Side-chain chemistry of an antibody against a bacterial DUF4160 domain-containing protein

This site on a bacterial DUF4160 domain-containing protein posed a mixed chemical problem. A helix rich in aromatic and aliphatic side chains lay among loops carrying charges, hydroxyls and backbone amides, so an antibody Fv had to face oily and polar surfaces at once. The structures and binding effects described here, however plausible, were computed and not measured.

Target sequence: MPKLFEYLGIIIMFYSNEHEPIHVHGKFQGMESKAELIIIDGKLVDILIKEVRGKRPLEPAKQKDFKEFVAAFSDQIIQRWIDYFVYHKSITCIHIEGRVKR

Starting Fv: VH: QVQLVQSGAEVKKPGSSVKVSCKASGYTFTKSLISWVRQAPGQGLEYLGYILPIYLITNYNEKFKGRVTITADKSTSTAYMELSSLRSEDTAVYYCARSPMRTGNSKPDEVWGQGTMVTVSS VL: DVVMTQSPLSLPVTLGQPASISCRSSQSVLDEDGESNLNWFQQRPGQSPRRLIYKASNRDSGVPDRFSGSGSGTDFTLKISRVEAEDVGVYYCMQIYHMPHTFGQGTKLEIK

Computed backbone of the complex, before any changes:
Amino acid sequence: MPKLFEYLGIIIMFYSNEHEPIHVHGKFQGMESKAELIIIDGKLVDILIKEVRGKRPLEPAKQKDFKEFVAAFSDQIIQRWIDYFVYHKSITCIHIEGRVKR
Amino acid sequence: QVQLVQSGAEVKKPGSSVKVSCKASGYTFTKSLISWVRQAPGQGLEYLGYILPIYLITNYNEKFKGRVTITADKSTSTAYMELSSLRSEDTAVYYCARSPMRTGNSKPDEVWGQGTMVTVSS
Amino acid sequence: DVVMTQSPLSLPVTLGQPASISCRSSQSVLDEDGESNLNWFQQRPGQSPRRLIYKASNRDSGVPDRFSGSGSGTDFTLKISRVEAEDVGVYYCMQIYHMPHTFGQGTKLEIK
């Protein structure tokens, strides 16, 4: 499963394409949450943070950081999802310095 | 067997629109991306854009963005390409092509439709 | 748009001899993972295009091993080690790194 980004110690990665919607996992110090990208008619309309079964969720401050990152980088996440799952491209993890801007 | 079957040849007048269909069979329609490519008579290939049917995400060649619309109907496993404000330069064979999504270690095989001739003339 | 330039545009070859087709892109198609996003297609007379090579050097399923791709960044080559009668057609390179995806002009391979 490819790692996409590292942001504030959170590893953001793809899991699988077997379940809708497009989703990424945020992992930090053994805790894990999932962000589901809700796409209607080809457009992102919401990002839902979900628990991962059998995993402790990210603590509130880290979960906020995770959601803000996914929102700021959603276009790149969607493009990298297509690159990986459709074009079979290899994915290199990008380390993001500093905080994302709204 | 994986197939893309396109709609039949069309003759159109300048200024009108054409909608070409691409019906998929032999695979799960939402597990692939559909691209559209055209080829003018005696010429090379030109990319129009794609649709990802599972999410209806589209991407268009900027050259055609104001005139081309790519859609999909999951219930009939059919993708469509509509080109508006037709000109004689749009006379071409239009192809759809399928790129399967990765499922485990599946191979990235690509399949093309048979092509649809669109002739734009007065 | 990224311009893909093929050479030669016409390639007459003696049956059983090697053939080589060059493709140059006006911009690098090397992604940040070090992979070149360059495909090769064959279009036999009267048929739809068929992808032969993806990511510059990987053969698609069912493509004979006499076809090989090489190159990186901006300069790419398709080679056919021993041309067979069924290889007659037009060969296109295509980049899929920059949008819009773009093709070379095509190289028409003919048997002398």
């Amino acid at each position: 499963m490819p790692k996409l980004f590292e942001y504030l110690g959170i590893i953001i990665m793809f899991y699988s394409n077997e379940h809708e919607p497009i989703h990424v996992h945020g992992k930090f110090q053994g805790m894990e949450s999932k962000a589901e990208l809700i796409i209607i008619d080809g457009k992102l309309v919401d990002i839902l943070i979900k628990e991962v079964r059998g995993k402790r969720p990210l603590e509130p401050a880290k979960q906020k950081d995770f959601k803000e990152f996914v929102a700021a980088f959603s276009d790149q996440i969607i493009q990298r999802w297509i690159d990986y799952f459709v074009y079979h491209k290899s994915i290199t993890c990008i380390h993001i310095e500093g905080r994302v801007k709204r | 067997q994986v197939q893309l079957v396109q709609s039949g040849a069309e003759v159109k007048k300048p200024g009108s629109s054409v909608k070409v269909s691409c019906k998929a069979s032999g695979y799960t329609f939402t597990k692939s991306l559909i691209s559209w490519v055209r080829q003018a008579p005696g010429q090379g290939l030109e990319y129009l854009g794609y649709i990802l049917p599972i999410y209806l995400i589209t991407n268009y060649n900027e050259k055609f963005k104001g005139r081309v619309t790519i859609t999909a109907d999951k219930s009939t496993s059919t993708a469509y390409m509509e080109l508006s404000s037709l000109r004689s330069e749009d006379t071409a064979v239009y192809y759809c092509a399928r790129s399967p999504m990765r499922t485990g270690n599946s191979k990235p095989d690509e399949v093309w439709g048979q092509g649809t001739m669109v002739t734009v003339s007065s | 748009d990224v311009v893909m330039t093929q050479s030669p545009l016409s390639l007459p070859v003696t049956l059983g001899q090697p053939a080589s087709i060059s493709c140059r892109s006006s911009q690098s198609v090397l992604d940040e993972d070090g992979e070149s996003n360059l495909n090769w297609f064959q279009q036999r007379p009267g048929q739809s295009p068929r992808r032969l090579i993806y990511k510059a050097s990987n053969r698609d399923s069912g493509v004979p091993d006499r076809f090989s791709g090489s190159g990186s960044g901006t300069d790419f080559t398709l080679k056919i080690s021993r041309v067979e009668a069924e290889d007659v057609g037009v060969y296109y390179c295509m980049q899929i790194y920059h949008m819009p995806h773009t093709f070379g002009q095509g190289t028409k391979l003919e048997i002398k």

The prefixes H: and L: mark the antibody's heavy and light chains, and residues without a prefix belong to the target. Numbering is sequential along each chain.

At the start, CDR-H2 lay against Trp81 and Ile82 of the helix and reached Ile22, Ile39 and Gly42. CDR-H3 met the helix and His88, while the light chain covered Tyr87 through Thr92. Each mutant was made from, and compared with, the best design so far, called the template.

1. The predicted effect of H:Y50R on binding was negative. In the template, H:Tyr50 of CDR-H2 rested against Ile82 on the helix. The mutant could not be placed reliably, so its contacts were unknown, but a charged guanidinium was probably a poor substitute for an aromatic ring beside an aliphatic side chain. Tyrosine stayed.

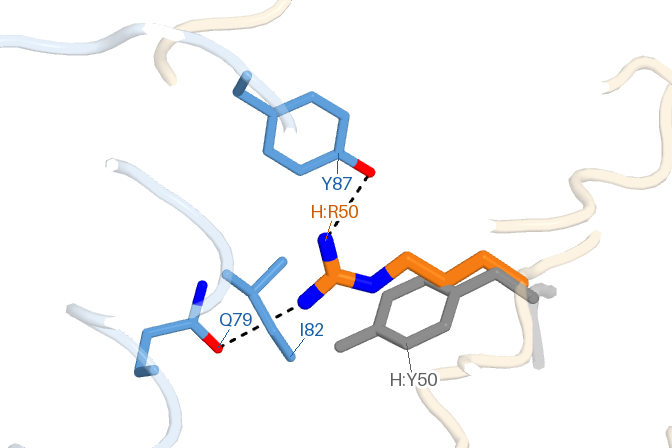
H:Y50R near Gln79, Ile82 and Tyr87, with the old side chain gray, the new one orange and target residues blue. Throughout, dashed lines are the polar contacts of just the one model drawn; the text follows the consensus of the predictions, so the two can differ.

2. Mutant H:S106D was classified as affinity-neutral in the prediction. H:Ser106 of CDR-H3 only grazed His88, and aspartate found no lasting partner. Contacts elsewhere shifted in both directions, and this peripheral position seemed to contribute little. The template was unchanged.

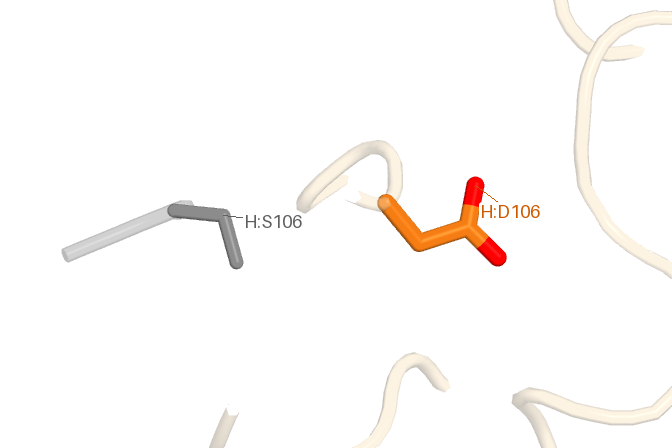
H:S106D, with the old binder laid onto the new pose and no target residue near enough to draw.

3. The H:I57E mutant's predicted affinity sank far below the template's. H:Ile57 of CDR-H2 had sat against Ile39 on a strand and Gly42 in a loop. No trustworthy arrangement emerged for the mutant. A likely reason was the cost of stripping water from a carboxylate to set it against a nonpolar patch. Isoleucine was retained.

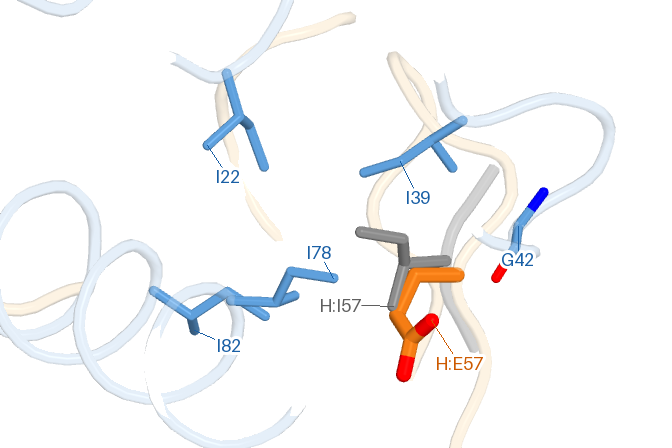
H:I57E laid onto the earlier design's pose, with Ile22, Ile39, Gly42, Ile78 and Ile82.

4. For L:D33L, the computed verdict was neutral. L:Asp33 of CDR-L1 had lain along Ser90, Ile91 and Thr92, hydrogen-bonding to the last two. Leucine gave up those bonds but still touched Ser90 and Thr92. New hydrogen bonds from L:Asp31 to the Ser90 backbone and from L:Glu32 to Thr92 may have compensated. The edit was not kept.

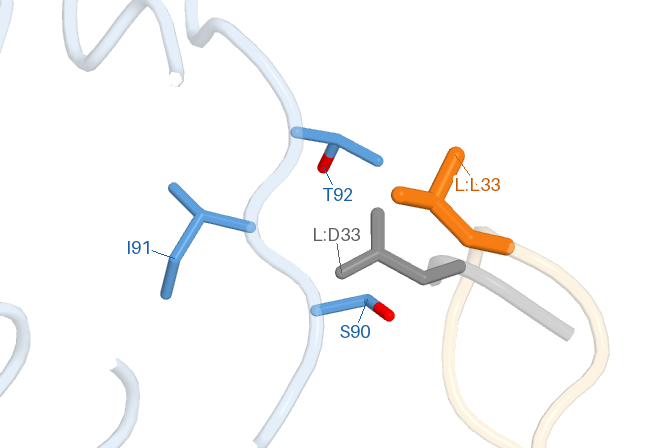
L:D33L beside Ser90, Ile91 and Thr92, with the old binder laid onto the new pose.

5. The model suggested that L:H101G left affinity lower than before. L:His101 of CDR-L3 had only brushed Tyr87, and glycine made no steady contact, so the local change hardly explained the loss. Glycine may have loosened the loop or removed support for its neighbours, since contacts rearranged in both chains. Histidine stayed.

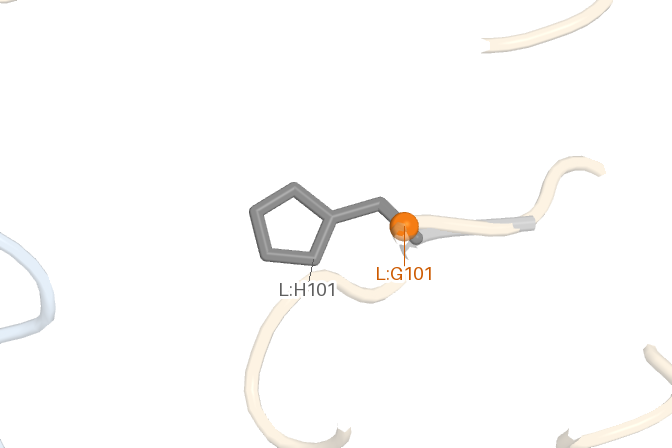
L:H101G, with the old binder laid onto the new pose and no target residue within drawing distance.

6. According to the structural model, H:Y55F/L:K55N left binding about the same. Lacking the hydroxyl, H:Phe55 lost the hydrogen bond to the Ile22 backbone, but it kept its packing with Pro21, Ile22, Ile39 and Trp81 and its main-chain bond to Gly42. L:Asn55 preserved a bond to the His88 backbone while giving up lysine's packing against His88 and Lys89. The ring thus seemed more important than its hydroxyl, although neither edit was tested alone. Neither was carried forward.

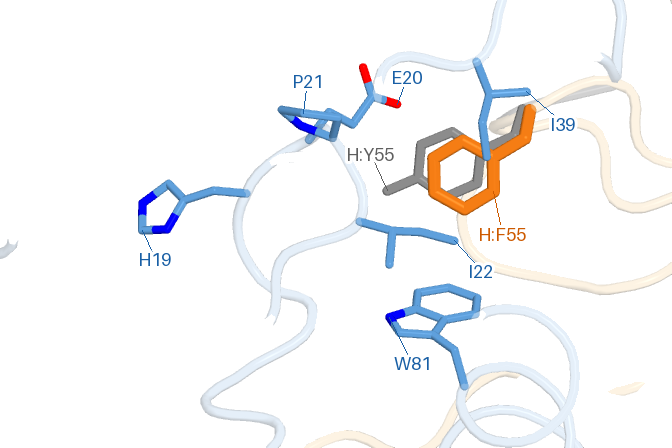
H:Y55F among His19, Glu20, Pro21, Ile22, Ile39 and Trp81.

7. The expected effect of H:I57V/L:E35H on binding was neutral. H:Val57 stayed on Gly42 and touched Ile78 in place of Ile39, while L:His35 lost the hydrogen bond that glutamate had made to Ser90. At least in this pairing, a smaller branched hydrocarbon appeared to suit the patch where H:Glu57 had fared badly. The template stood.

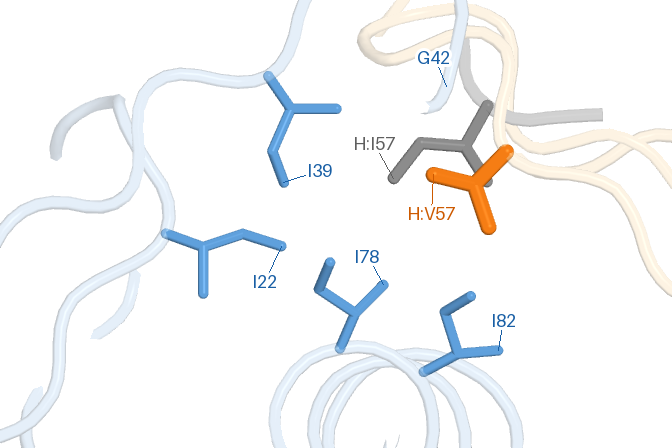
H:I57V with Ile22, Ile39, Gly42, Ile78 and Ile82.

8. Mutant H:L56T was predicted to be affinity-neutral. Leucine and threonine both leaned on Asp41 from CDR-H2, although neighbouring H:Ile57 shifted from Ile39 and Gly42 to Ile82. A position facing an acidic loop residue apparently had no special need for a large hydrophobe. Leucine remained.

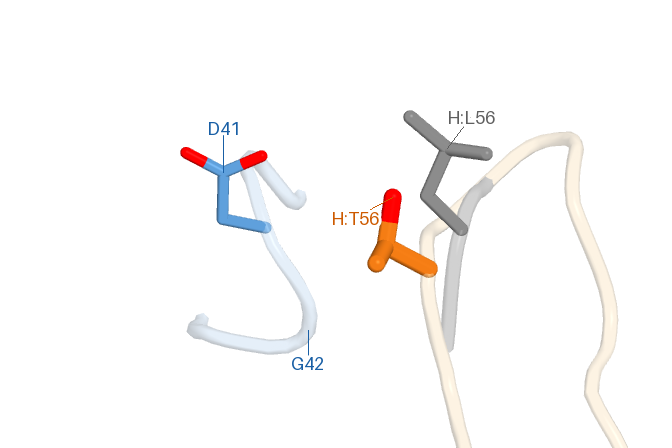
H:L56T beside Asp41 and Gly42.

9. The H:I57N mutant's modelled affinity fell far below that of the template. Its position on the target was too uncertain to show what became of the contacts with Ile39 and Gly42. Asparagine is uncharged and close to isoleucine in size, so charge alone could not explain the losses here. Together with glutamate and valine, it pointed to a need for nonpolar character. The edit was dropped.

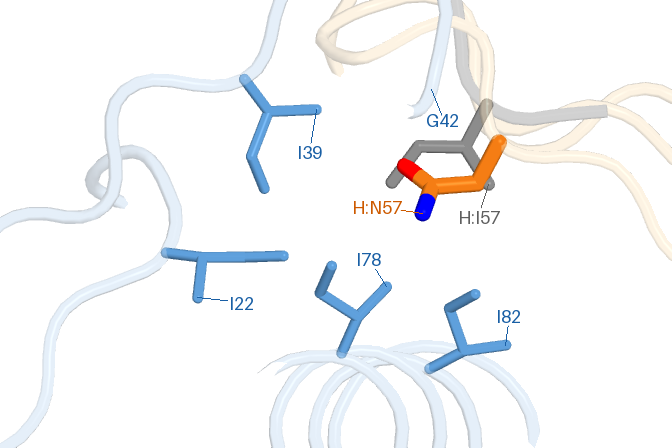
H:I57N with Ile22, Ile39, Gly42, Ile78 and Ile82.

10. For L:N37D, the computed verdict was a gain. L:Asn37 of CDR-L1 had both touched and hydrogen-bonded to Lys89, and aspartate kept only the packing. A negative charge near lysine plausibly added attraction, although no salt bridge was modelled. Elsewhere, among other shifts, H:Leu33 reached Tyr87 and L:Glu32 reached Thr92. This mutant became the template.

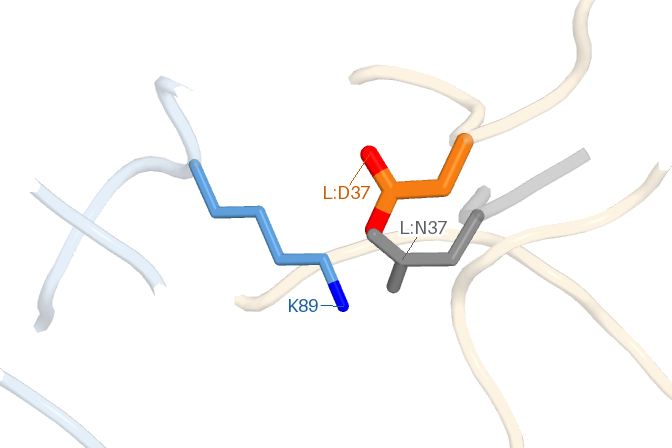
L:N37D next to Lys89.

11. The model suggested that L:D33K/L:Y97Q left affinity higher than before. L:Asp33 had touched and hydrogen-bonded to Ser90, whereas lysine lay against Ser90 and Thr92, and L:Asp31 picked up a bond to the Ser90 backbone. In CDR-L3, L:Gln97 only skimmed Lys89, as tyrosine had. Less crowding of negative charge in CDR-L1 may have helped, but neither edit could be credited alone. Both entered the template.

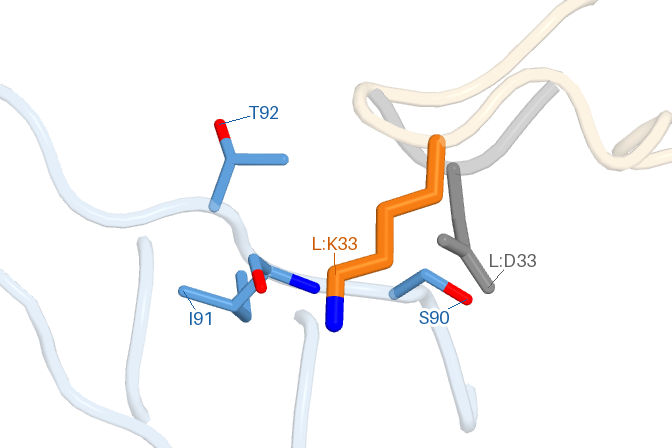
L:D33K beside Ser90, Ile91 and Thr92.

12. According to the structural model, H:M101N greatly decreased binding. H:Met101 of CDR-H3 had pressed against Trp81 on the helix. Asparagine lost that contact and made only glancing ones with Phe85, Val86 and His88. A short polar amide probably could not replace methionine's nonpolar surface against the indole. The edit was discarded.

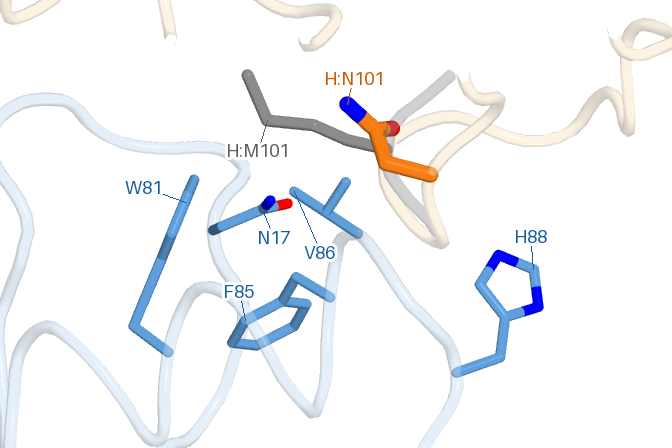
H:M101N among Asn17, Trp81, Phe85, Val86 and His88.

13. The predicted effect of H:M101I on binding was positive. Isoleucine met Trp81 as methionine had, and H:Tyr55 lost its own contact with that residue, so the contacts did not account for the gain. A branched, less flexible hydrophobe may have fitted more snugly or given up less freedom on binding. H:Ile101 joined the template.

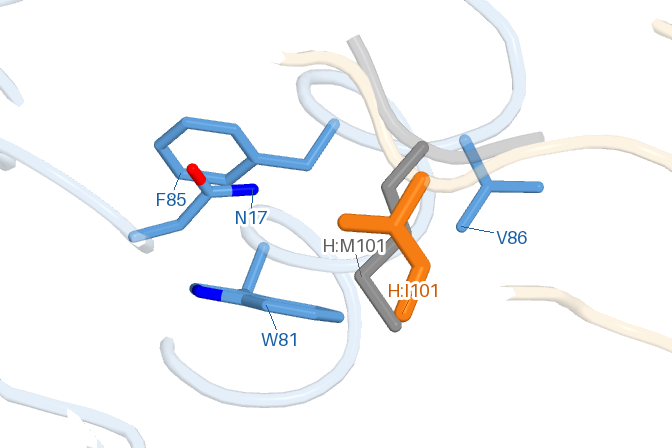
H:M101I among Asn17, Trp81, Phe85 and Val86.

14. Mutant H:S106H/L:D31Y was classified by the model as affinity-neutral. H:His106 lost serine's faint touch on His88. L:Tyr31 exchanged aspartate's hydrogen bonds to Ser90 for one to Asp83, and spread across Asp83, Lys89, Ser90 and Ile91. The broader packing may merely have repaid the lost bonds. Neither edit was adopted.

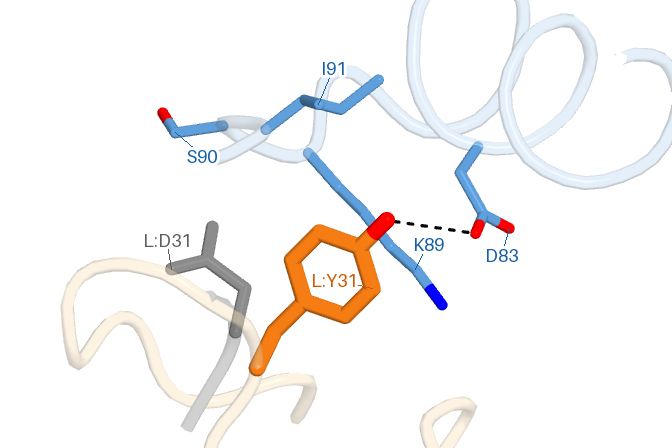
L:D31Y with Asp83, Lys89, Ser90 and Ile91.

15. The L:K33E mutant's predicted affinity stayed roughly level with the template's. Glutamate lay against Ser90 and Thr92 just as lysine had. These uncharged partners seemed indifferent to the sign of the charge, which argued against a simple electrostatic reading of mutant 11. Lysine stayed.

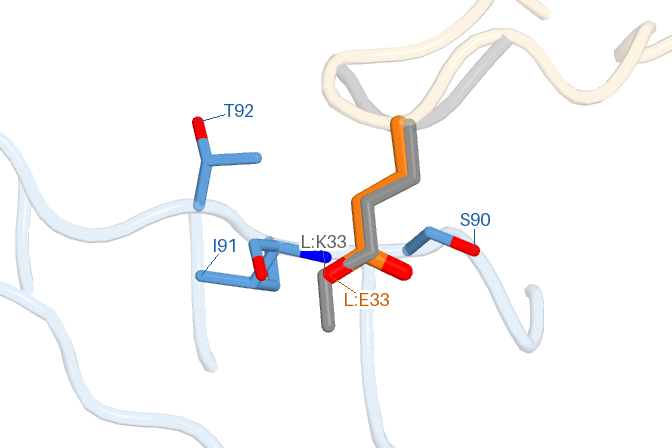
L:K33E beside Ser90, Ile91 and Thr92.

16. For H:L56R/H:K107T, the computed verdict was neutral. H:Arg56 kept the contact with Asp41 and added a salt bridge to it, while H:Thr107 lost lysine's marginal contact with His88. The cost of desolvating the ion pair may have cancelled its attraction, or the two edits may have offset each other. The template was retained.

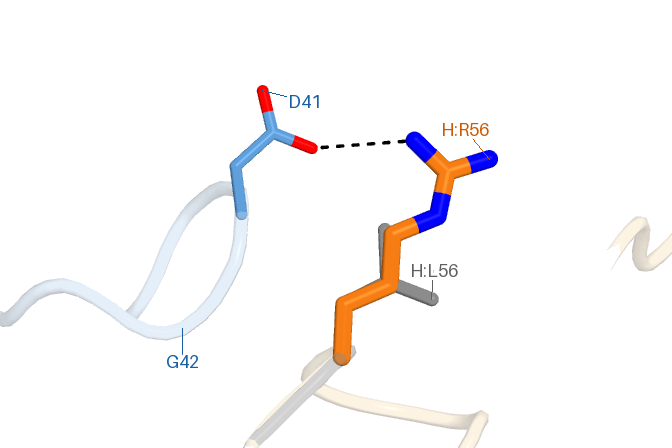
H:L56R beside Asp41 and Gly42.

The best design overall was mutant 13, which carried H:M101I/L:D33K/L:N37D/L:Y97Q. It was predicted to bind far better than the start, and its interface was modelled with confidence.

Final Fv: VH: QVQLVQSGAEVKKPGSSVKVSCKASGYTFTKSLISWVRQAPGQGLEYLGYILPIYLITNYNEKFKGRVTITADKSTSTAYMELSSLRSEDTAVYYCARSPIRTGNSKPDEVWGQGTMVTVSS VL: DVVMTQSPLSLPVTLGQPASISCRSSQSVLDEKGESDLNWFQQRPGQSPRRLIYKASNRDSGVPDRFSGSGSGTDFTLKISRVEAEDVGVYYCMQIQHMPHTFGQGTKLEIK

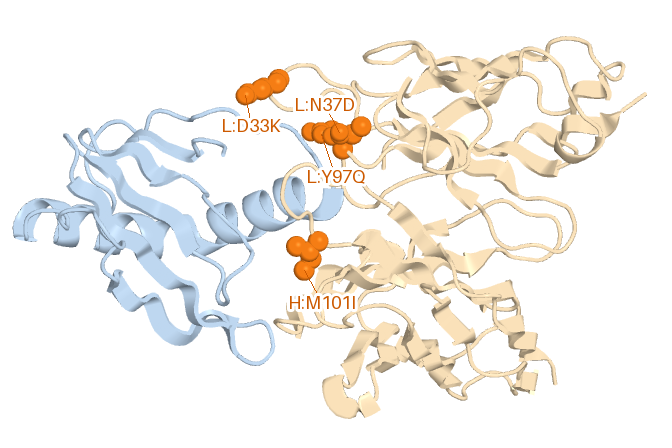
The whole final complex, with the target pale blue, the binder pale orange and side chains that differ from the start as orange spheres.

The predictions favored a nonpolar heavy-chain core over the helix and the adjoining strand. H:101 needed a hydrophobe against Trp81, with isoleucine preferred to methionine. H:57 needed an aliphatic side chain near Ile39 and Gly42, with valine apparently tolerated, and H:50 did better with tyrosine than arginine beside Ile82. H:Leu33, H:Leu52 and H:Arg102 also contacted the helix but were never varied.

On the light chain, the predictions favored aspartate at L:37 beside Lys89, histidine over glycine at L:101 near Tyr87, and the pair L:Lys33 and L:Gln97, although L:33 accepted varied chemistry. H:56 and H:106 were similarly permissive, and mutants with an added salt bridge or broader packing were not necessarily expected to bind better. The substitutions to avoid above all were polar or charged side chains at the hydrophobic contacts made by H:57 and H:101.